The target is a bacterial thioredoxin reductase.

Target sequence: MNDKNRQEENLIIIGGGPGGLSASIYAARNGVAPLVLNGPEPGGQITTTSELENYPGFPEPIGGFELTQQMTEQAENFGVRLKYESAEEVDFSGDKFTVKTEGGEYIADSIIIATGAEPRTLGLEKEDSMRGNGVSYCATCDAAFFRNKEVAIVGGGDTALWEATFLAKFAAKVYIIHRRDKFRGAKILGDRVKDKENIEILWDTEVENIKGEKKFEGIRIFNNKTDEERDLDVKGLFIAIGHKPRTECLKGQIELDDHGYILTDKKQHTNISGVFACGDVQDPDYRQVVIAAGSGAKAAIEASEYIEEKENSFPAKEVKMKNHAAGDEAKDSSDTAKKEEGGLSLSLSLD

Starting binder: GPLKEELEEVKEKIINTDDPKKRARYAMGHFHVYRKYFEETGDSDNFDELVEFFKEVKEKSDFSGYQKLMHDIALDSLIEFVDERLQ

In silico complex, binder last:
Amino acid sequence: MNDKNRQEENLIIIGGGPGGLSASIYAARNGVAPLVLNGPEPGGQITTTSELENYPGFPEPIGGFELTQQMTEQAENFGVRLKYESAEEVDFSGDKFTVKTEGGEYIADSIIIATGAEPRTLGLEKEDSMRGNGVSYCATCDAAFFRNKEVAIVGGGDTALWEATFLAKFAAKVYIIHRRDKFRGAKILGDRVKDKENIEILWDTEVENIKGEKKFEGIRIFNNKTDEERDLDVKGLFIAIGHKPRTECLKGQIELDDHGYILTDKKQHTNISGVFACGDVQDPDYRQVVIAAGSGAKAAIEASEYIEEKENSFPAKEVKMKNHAAGDEAKDSSDTAKKEEGGLSLSLSLD
Amino acid sequence: GPLKEELEEVKEKIINTDDPKKRARYAMGHFHVYRKYFEETGDSDNFDELVEFFKEVKEKSDFSGYQKLMHDIALDSLIEFVDERLQ
Repeated sequence: MNDKNRQEENLIIIGGGPGGLSASIYAARNGVAPLVLNGPEPGGQITTTSELENYPGFPEPIGGFELTQQMTEQAENFGVRLKYESAEEVDFSGDKFTVKTEGGEYIADSIIIATGAEPRTLGLEKEDSMRGNGVSYCATCDAAFFRNKEVAIVGGGDTALWEATFLAKFAAKVYIIHRRDKFRGAKILGDRVKDKENIEILWDTEVENIKGEKKFEGIRIFNNKTDEERDLDVKGLFIAIGHKPRTECLKGQIELDDHGYILTDKKQHTNISGVFACGDVQDPDYRQVVIAAGSGAKAAIEASEYIEEKENSFPAKEVKMKNHAAGDEAKDSSDTAKKEEGGLSLSLSLD
Repeated sequence: GPLKEELEEVKEKIINTDDPKKRARYAMGHFHVYRKYFEETGDSDNFDELVEFFKEVKEKSDFSGYQKLMHDIALDSLIEFVDERLQ
């Protein structure tokens, strides 16, 4: 029975990265103090970046964790509540939206989805354990750590080629590792990497494994045409083979593109009235912190207006309509007082 | 008060879960709630013991590399925050 764990919210933000945090700040300032469900990676993936050089406003680089800590404090100062829970299941078919976590069930008038995207991995042993310690999925975040060192980057699309050129500005040498004999990326980007003296292209080549026990000590590669193997004693491995949006629990609930990204319009609306999305989960092209924060602000402004319109419509009849601006809040509003008690926070134990 | 109760509840979740992903997430929550608690009360009586507890959580949990890195970053940030205010 979910009655004791059921909580009513005006707005739930699913995801606690920069997009979700920015949305929470803007919504709270508009008088709609949301609940943020942090998800599996509180603060988002940027928290592992020690120096973030491309977020405007910080002439001296700020750490990714520090940035998200400051955004969290800013959100809480405006009354945002955060919970360290992950959305496991959603139901967007009714007039109000259901989100189920390991902590219980939530019902909301509106949803902002900010669940981000994961980098695709090579699936290598030690790849995950070396993340942040020699293995990176973001050259623009991490290139400075490899100044005057040798690095490898895996991939052959536009992103990989652009990042290789970016890395070449910092690294002593960049090996591009590509599993085919030609790039998929734009010709101009391919020509640019071929013109760089400190970029070496390893065609028909794949990474077999990562070397080192506690520290990243290089990679072992093989040529998939000749089966020749050798070691590269690079200090870093960049993996630029794409991203996977975190939309698994949303399948069948909202419209996704062919790659699993949420389809949104310029105002961050999904195909479900009252459900919005922001950040990397709906951004197949850029996936940058400042853009995530900007789209978060837009989503919050739109969600706040949606909620206000729903409250101003005909009270009884319109509340029974699904996802439209009008809705019936009588039954759920009778339980609104329980939200201040935090669901089933029944801890009678005092210290 | 309510923050102290929350700290105890989260600590119980950390101890009682078998899932390293949940344990890592709950630890991040505890760091955040402790920061708020210390900021409100100035109470650091058990902070050294808490730091050792979280070092043990990292050592004995099957955390991924990402989770270990995040745990270290967050714990170091909390230590620095507390030390600065105690100077």

Every structure and binding outcome here comes from computational prediction, with nothing measured in the lab.

## Variant 1: I15M

I15M, in the binder's first helix, is predicted to destabilize the complex severely. I15 has no consistent contact with the target, and the methionine variant cannot be placed reliably. The substitution may disturb the binder's own fold, but that is only an inference. The starting design remains the reference.

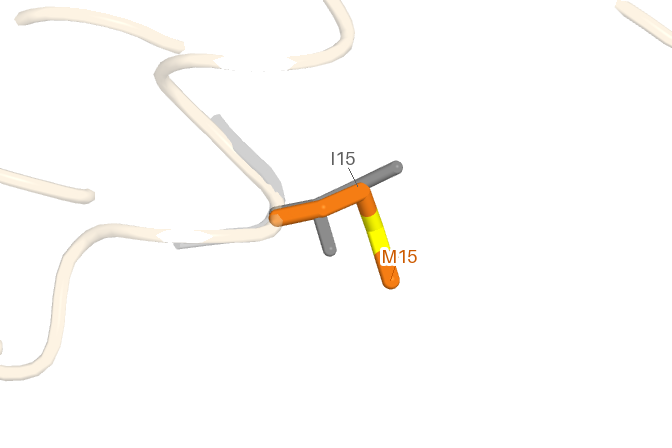
I15M overlaid on the earlier pose with no target residue in range; close-ups show the old side chain in gray, the new in orange and target residues in blue. Here and below, any dashes link polar atoms that lie close in one sampled model; the description keeps to bonds found in a majority of the models.

## Variant 2: Y66R

In helix 4, Y66R is predicted to stabilize the complex. The tyrosine rests against target E41, T48 and R131 and hydrogen-bonds to the G44 backbone. Arginine keeps that packing, reaches D128, forms a salt bridge with E41 and hydrogen-bonds to T48 and the Q45 backbone. Binder R25 and M70 also gain contact with target P40 and E41, respectively.

A long, positive side chain seems to suit this acidic, polar patch, even with the target's positive R131 nearby. This variant becomes the reference.

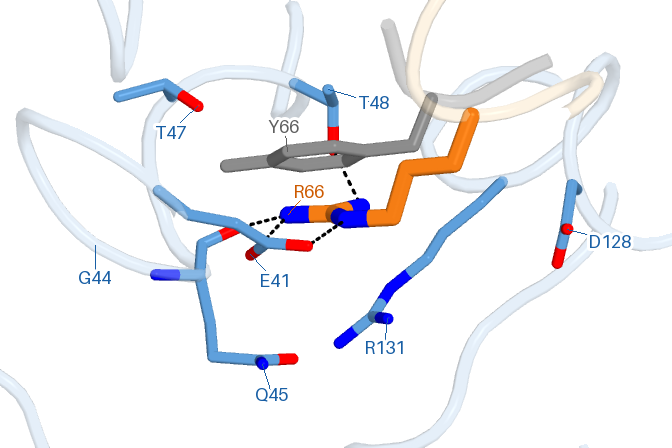
Y66R among target E41, G44, Q45, T47, T48, D128 and R131.

## Variant 3: L69Q

A predicted stabilization comes with L69Q, a turn further along helix 4. Both side chains lie against target T48, and binder K36 gains packing with target E76. Glutamine may suit the polar surroundings better, though such similar contacts do not settle the cause. L69Q joins Y66R in the reference.

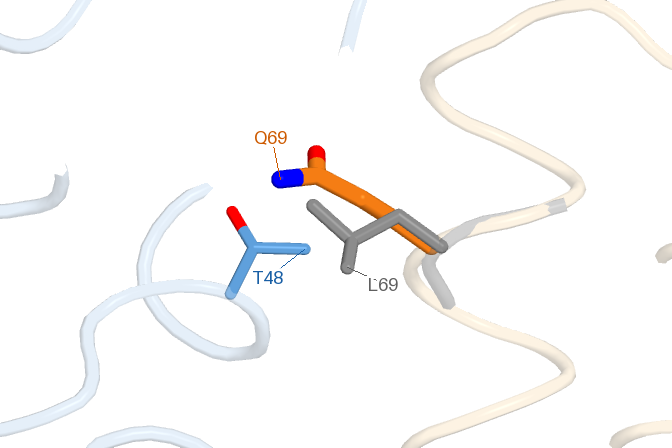
L69Q beside target T48, with the old binder overlaid on the new pose.

## Variant 4: K11L

K11L, in helix 1, is predicted to destabilize the complex sharply. The lysine makes no lasting target contact, while the leucine grazes L344, L346 and L348 in the target's tail. The binder shifts: its K4 and E8 hydrogen-bond to that tail, K22 loses packing with target E102, and R25 with Y84 and E85. The new contacts appear to be a poor trade, and K11 stays.

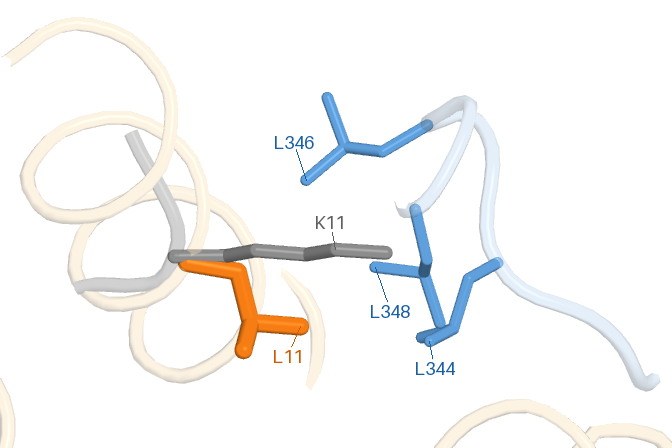
K11L with target L344, L346 and L348, the old binder overlaid on the new pose.

## Variant 5: N46Y

The loop substitution N46Y brings a large predicted destabilization. Neither side chain engages the target steadily, yet binder K22 and K36 lose packing with target E102 and E76, and binder H32 loses a hydrogen bond to target Q69. The effect is presumably indirect, perhaps through the loop's shape. The reference keeps N46.

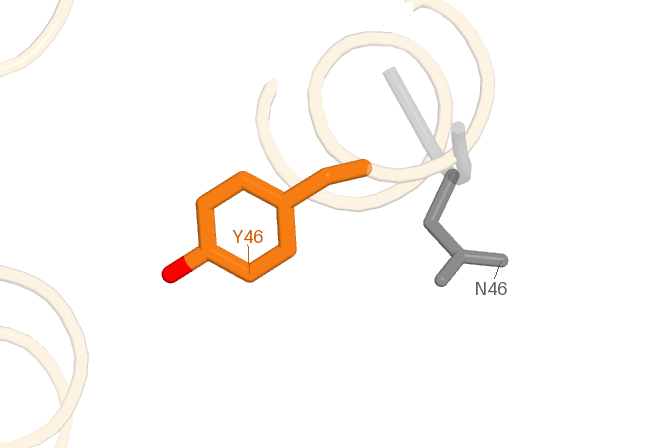
N46Y with the old binder overlaid on the new pose and no target residue near enough to draw.

## Variant 6: R25N

With R25N in helix 2, the complex is predicted to be far less stable. Arginine stretches across target P40, P42, Y84 and E85, hydrogen-bonds to the Y84 backbone and forms a salt bridge with E102. The short, neutral asparagine retains only P40. Binder Y26 also loses its hydrogen bond to E102, although H32 gains contact with target Y84. Both reach and charge probably matter here, and R25 is kept.

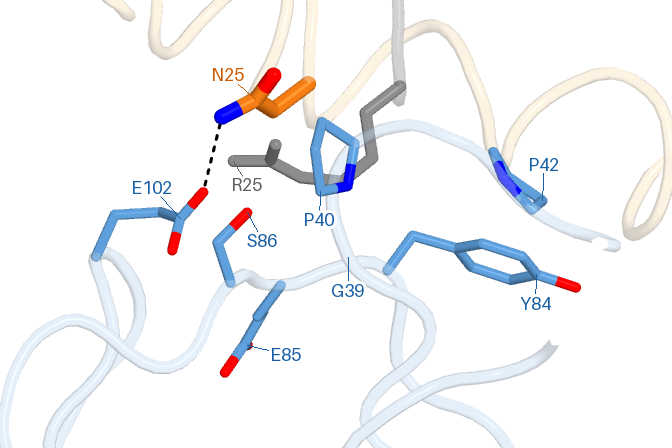
R25N with target P40, P42, Y84, E85 and E102.

## Variant 7: K36P

K36P, also in helix 2, is predicted to destabilize the complex greatly. The lysine lies against target E76 and forms a salt bridge with it, whereas the proline variant yields no dependable binding arrangement. Proline removes the charge and cannot donate a helical backbone hydrogen bond, so it may also distort the helix. The reference is unchanged.

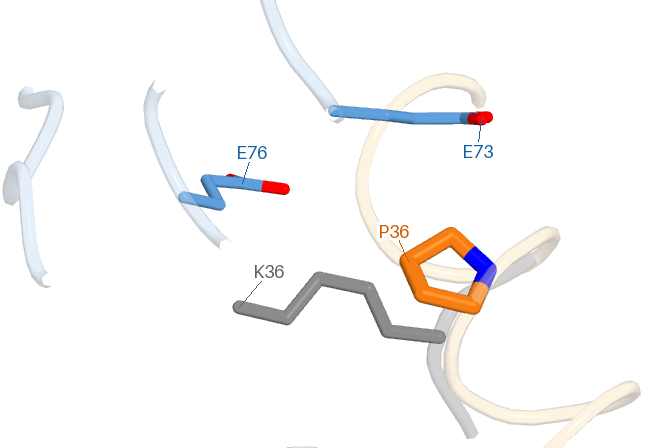
K36P near target E73 and E76.

## Variant 8: R66N

R66N is predicted to destabilize the complex. Arginine's packing, its salt bridge to target E41 and its hydrogen bonds to Q45 and T48 give way to a hydrogen bond with E41. Asparagine escapes the like charge of target R131, but is likely too short to span the patch and has no charge to offer E41. R66 stays.

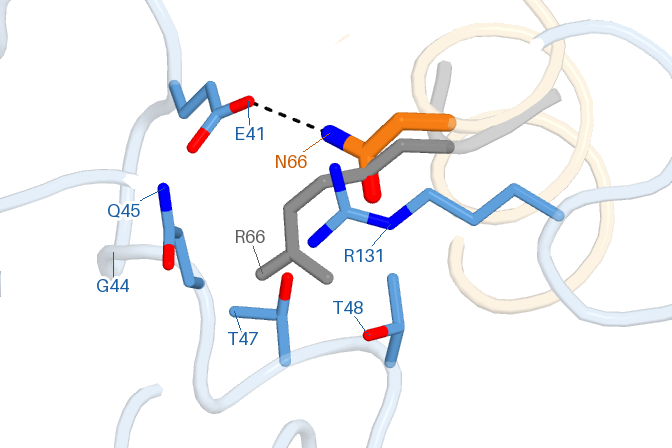
R66N with target E41, Q45, T48 and R131.

## Variant 9: G65D

Predicted stability falls with G65D in helix 4. Glycine just brushes target D128, while aspartate finds no consistent partner, and binder Y26 loses its hydrogen bond to target E102. Repulsion from the acidic D128 is a plausible cause, as is the added bulk. The reference retains glycine.

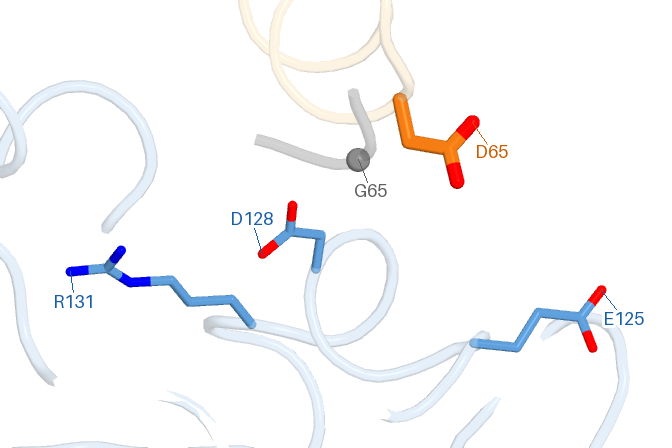
G65D near target E125, D128 and R131.

## Variant 10: R35Q

R35Q, in helix 2, is predicted to destabilize the complex substantially. Arginine lies along target Q69 and makes a salt bridge with E73, while glutamine only hydrogen-bonds to Q69. Binder H32 loses its own bond to target Q69 and gains contact with Y84. Losing a positive charge opposite this acidic helix probably contributes, and R35 remains.

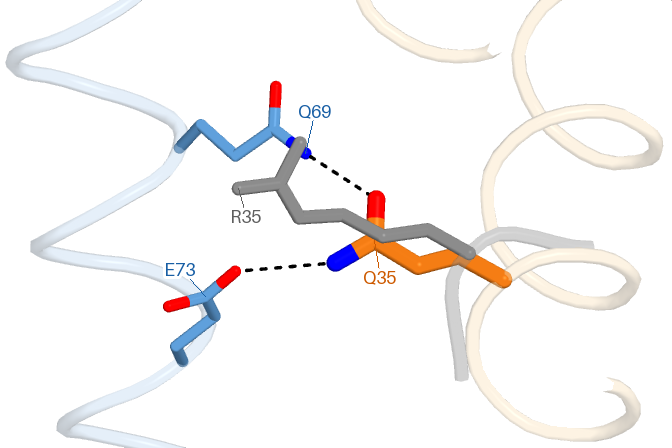
R35Q facing target Q69 and E73.

## Variant 11: V10L

The complex is predicted to gain stability from V10L in helix 1. Valine has no regular target contact, leucine only skims target Y84, and binder H32 loses its hydrogen bond to target Q69. These contacts do not explain the gain, though leucine's greater preference for helices could help. V10L enters the reference alongside Y66R and L69Q.

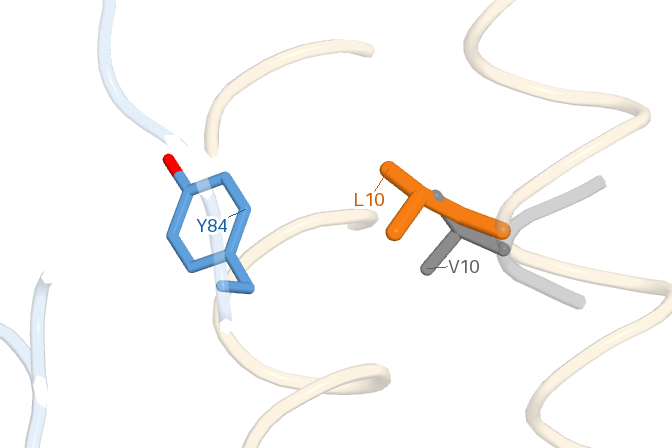
V10L near target Y84.

## Variant 12: N16G

N16G leaves predicted stability essentially unchanged. Neither residue at this helix 1 position makes sustained contact with the target, consistent with a side chain that contributes little to the interface. The substitution is not carried forward.

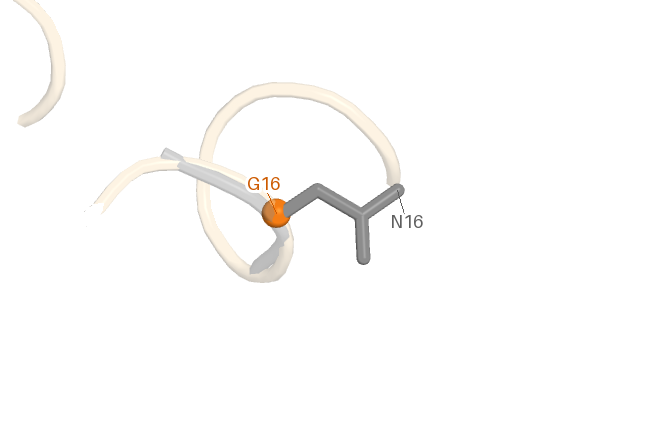
N16G with the old binder overlaid on the new pose and no target residue in range.

## Variant 13: H30F

For H30F, in helix 2, the predicted complex is about as stable as the reference. Histidine has no persistent target partner, while phenylalanine lightly touches L344 in the target's tail and the binder changes position. This glancing hydrophobic contact offers no apparent benefit, so H30 stays.

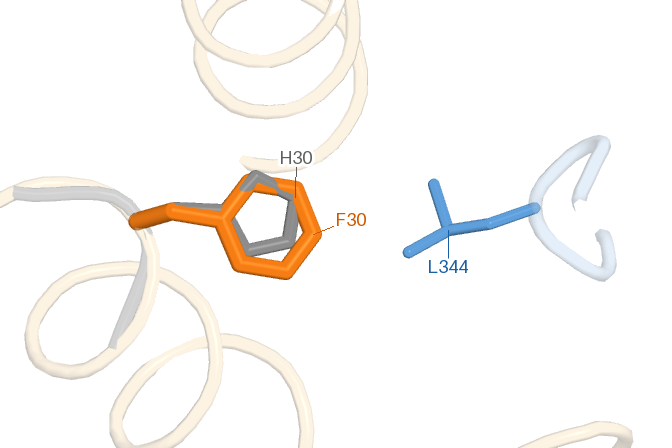
H30F near target L344, with the old binder overlaid on the new pose.

## Variant 14: R66Y

The reversion R66Y is predicted to destabilize the complex. Tyrosine rests against target E41 and T48 and hydrogen-bonds to T47 and the G44 backbone. It gives up arginine's salt bridge to E41 and hydrogen bonds to Q45, T48 and D128, and binder M70 loses contact with E41. Arginine thus outperforms both neutral residues tried here, suggesting that its charge matters. R66 is retained.

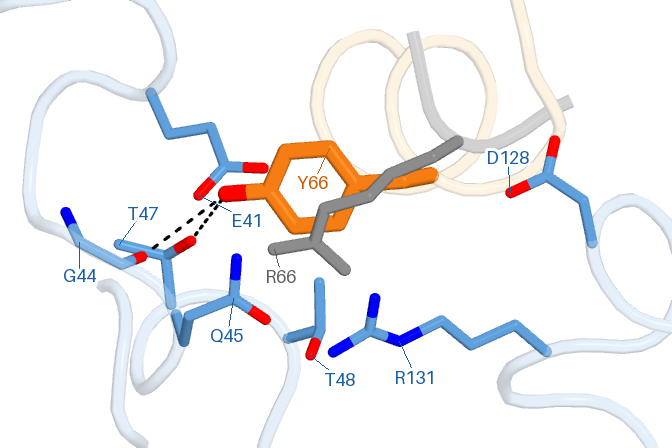
R66Y among target E41, G44, Q45, T47, T48, D128 and R131.

## What the target favors

The best design is variant 11, which carries V10L, Y66R and L69Q and is predicted to form a far more stable complex than the starting binder.

Final binder: GPLKEELEELKEKIINTDDPKKRARYAMGHFHVYRKYFEETGDSDNFDELVEFFKEVKEKSDFSGRQKQMHDIALDSLIEFVDERLQ

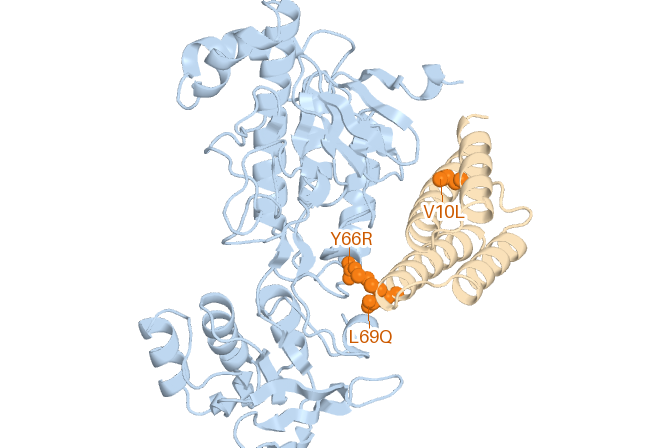
The final complex, with the target in pale blue, the binder in pale orange and side chains that differ from the start as orange spheres.

The predictions favor long, positive side chains facing the target's glutamates. On binder helix 2, R25 pairs with target E102 while lying across P42, Y84 and E85, and K36 pairs with E76. Arginine is also preferred over glutamine at binder position 35, near target Q69 and E73. Binder Y26 and H32 add hydrogen bonds to E102 and E76, though neither position is varied here.

On helix 4, the preferences are glycine at 65 beside target D128, arginine at 66 opposite E41, and glutamine at 69, which in the final model rests on T48 and hydrogen-bonds to the R131 backbone. Binder M70 lies against target E41 and T47, and I73, A74 and S77 cover target F65, all without being tested by substitution. At the edge of the interface, leucine is favored over valine at binder position 10.

The predictions argue against neutralizing the basic contact residues, placing an acid beside target D128, or putting proline into helix 2. Hydrophobic contacts with the target's tail bring no predicted gain. Even binder positions without steady target contact call for care, since K11L, I15M and N46Y are each predicted to destabilize the complex heavily.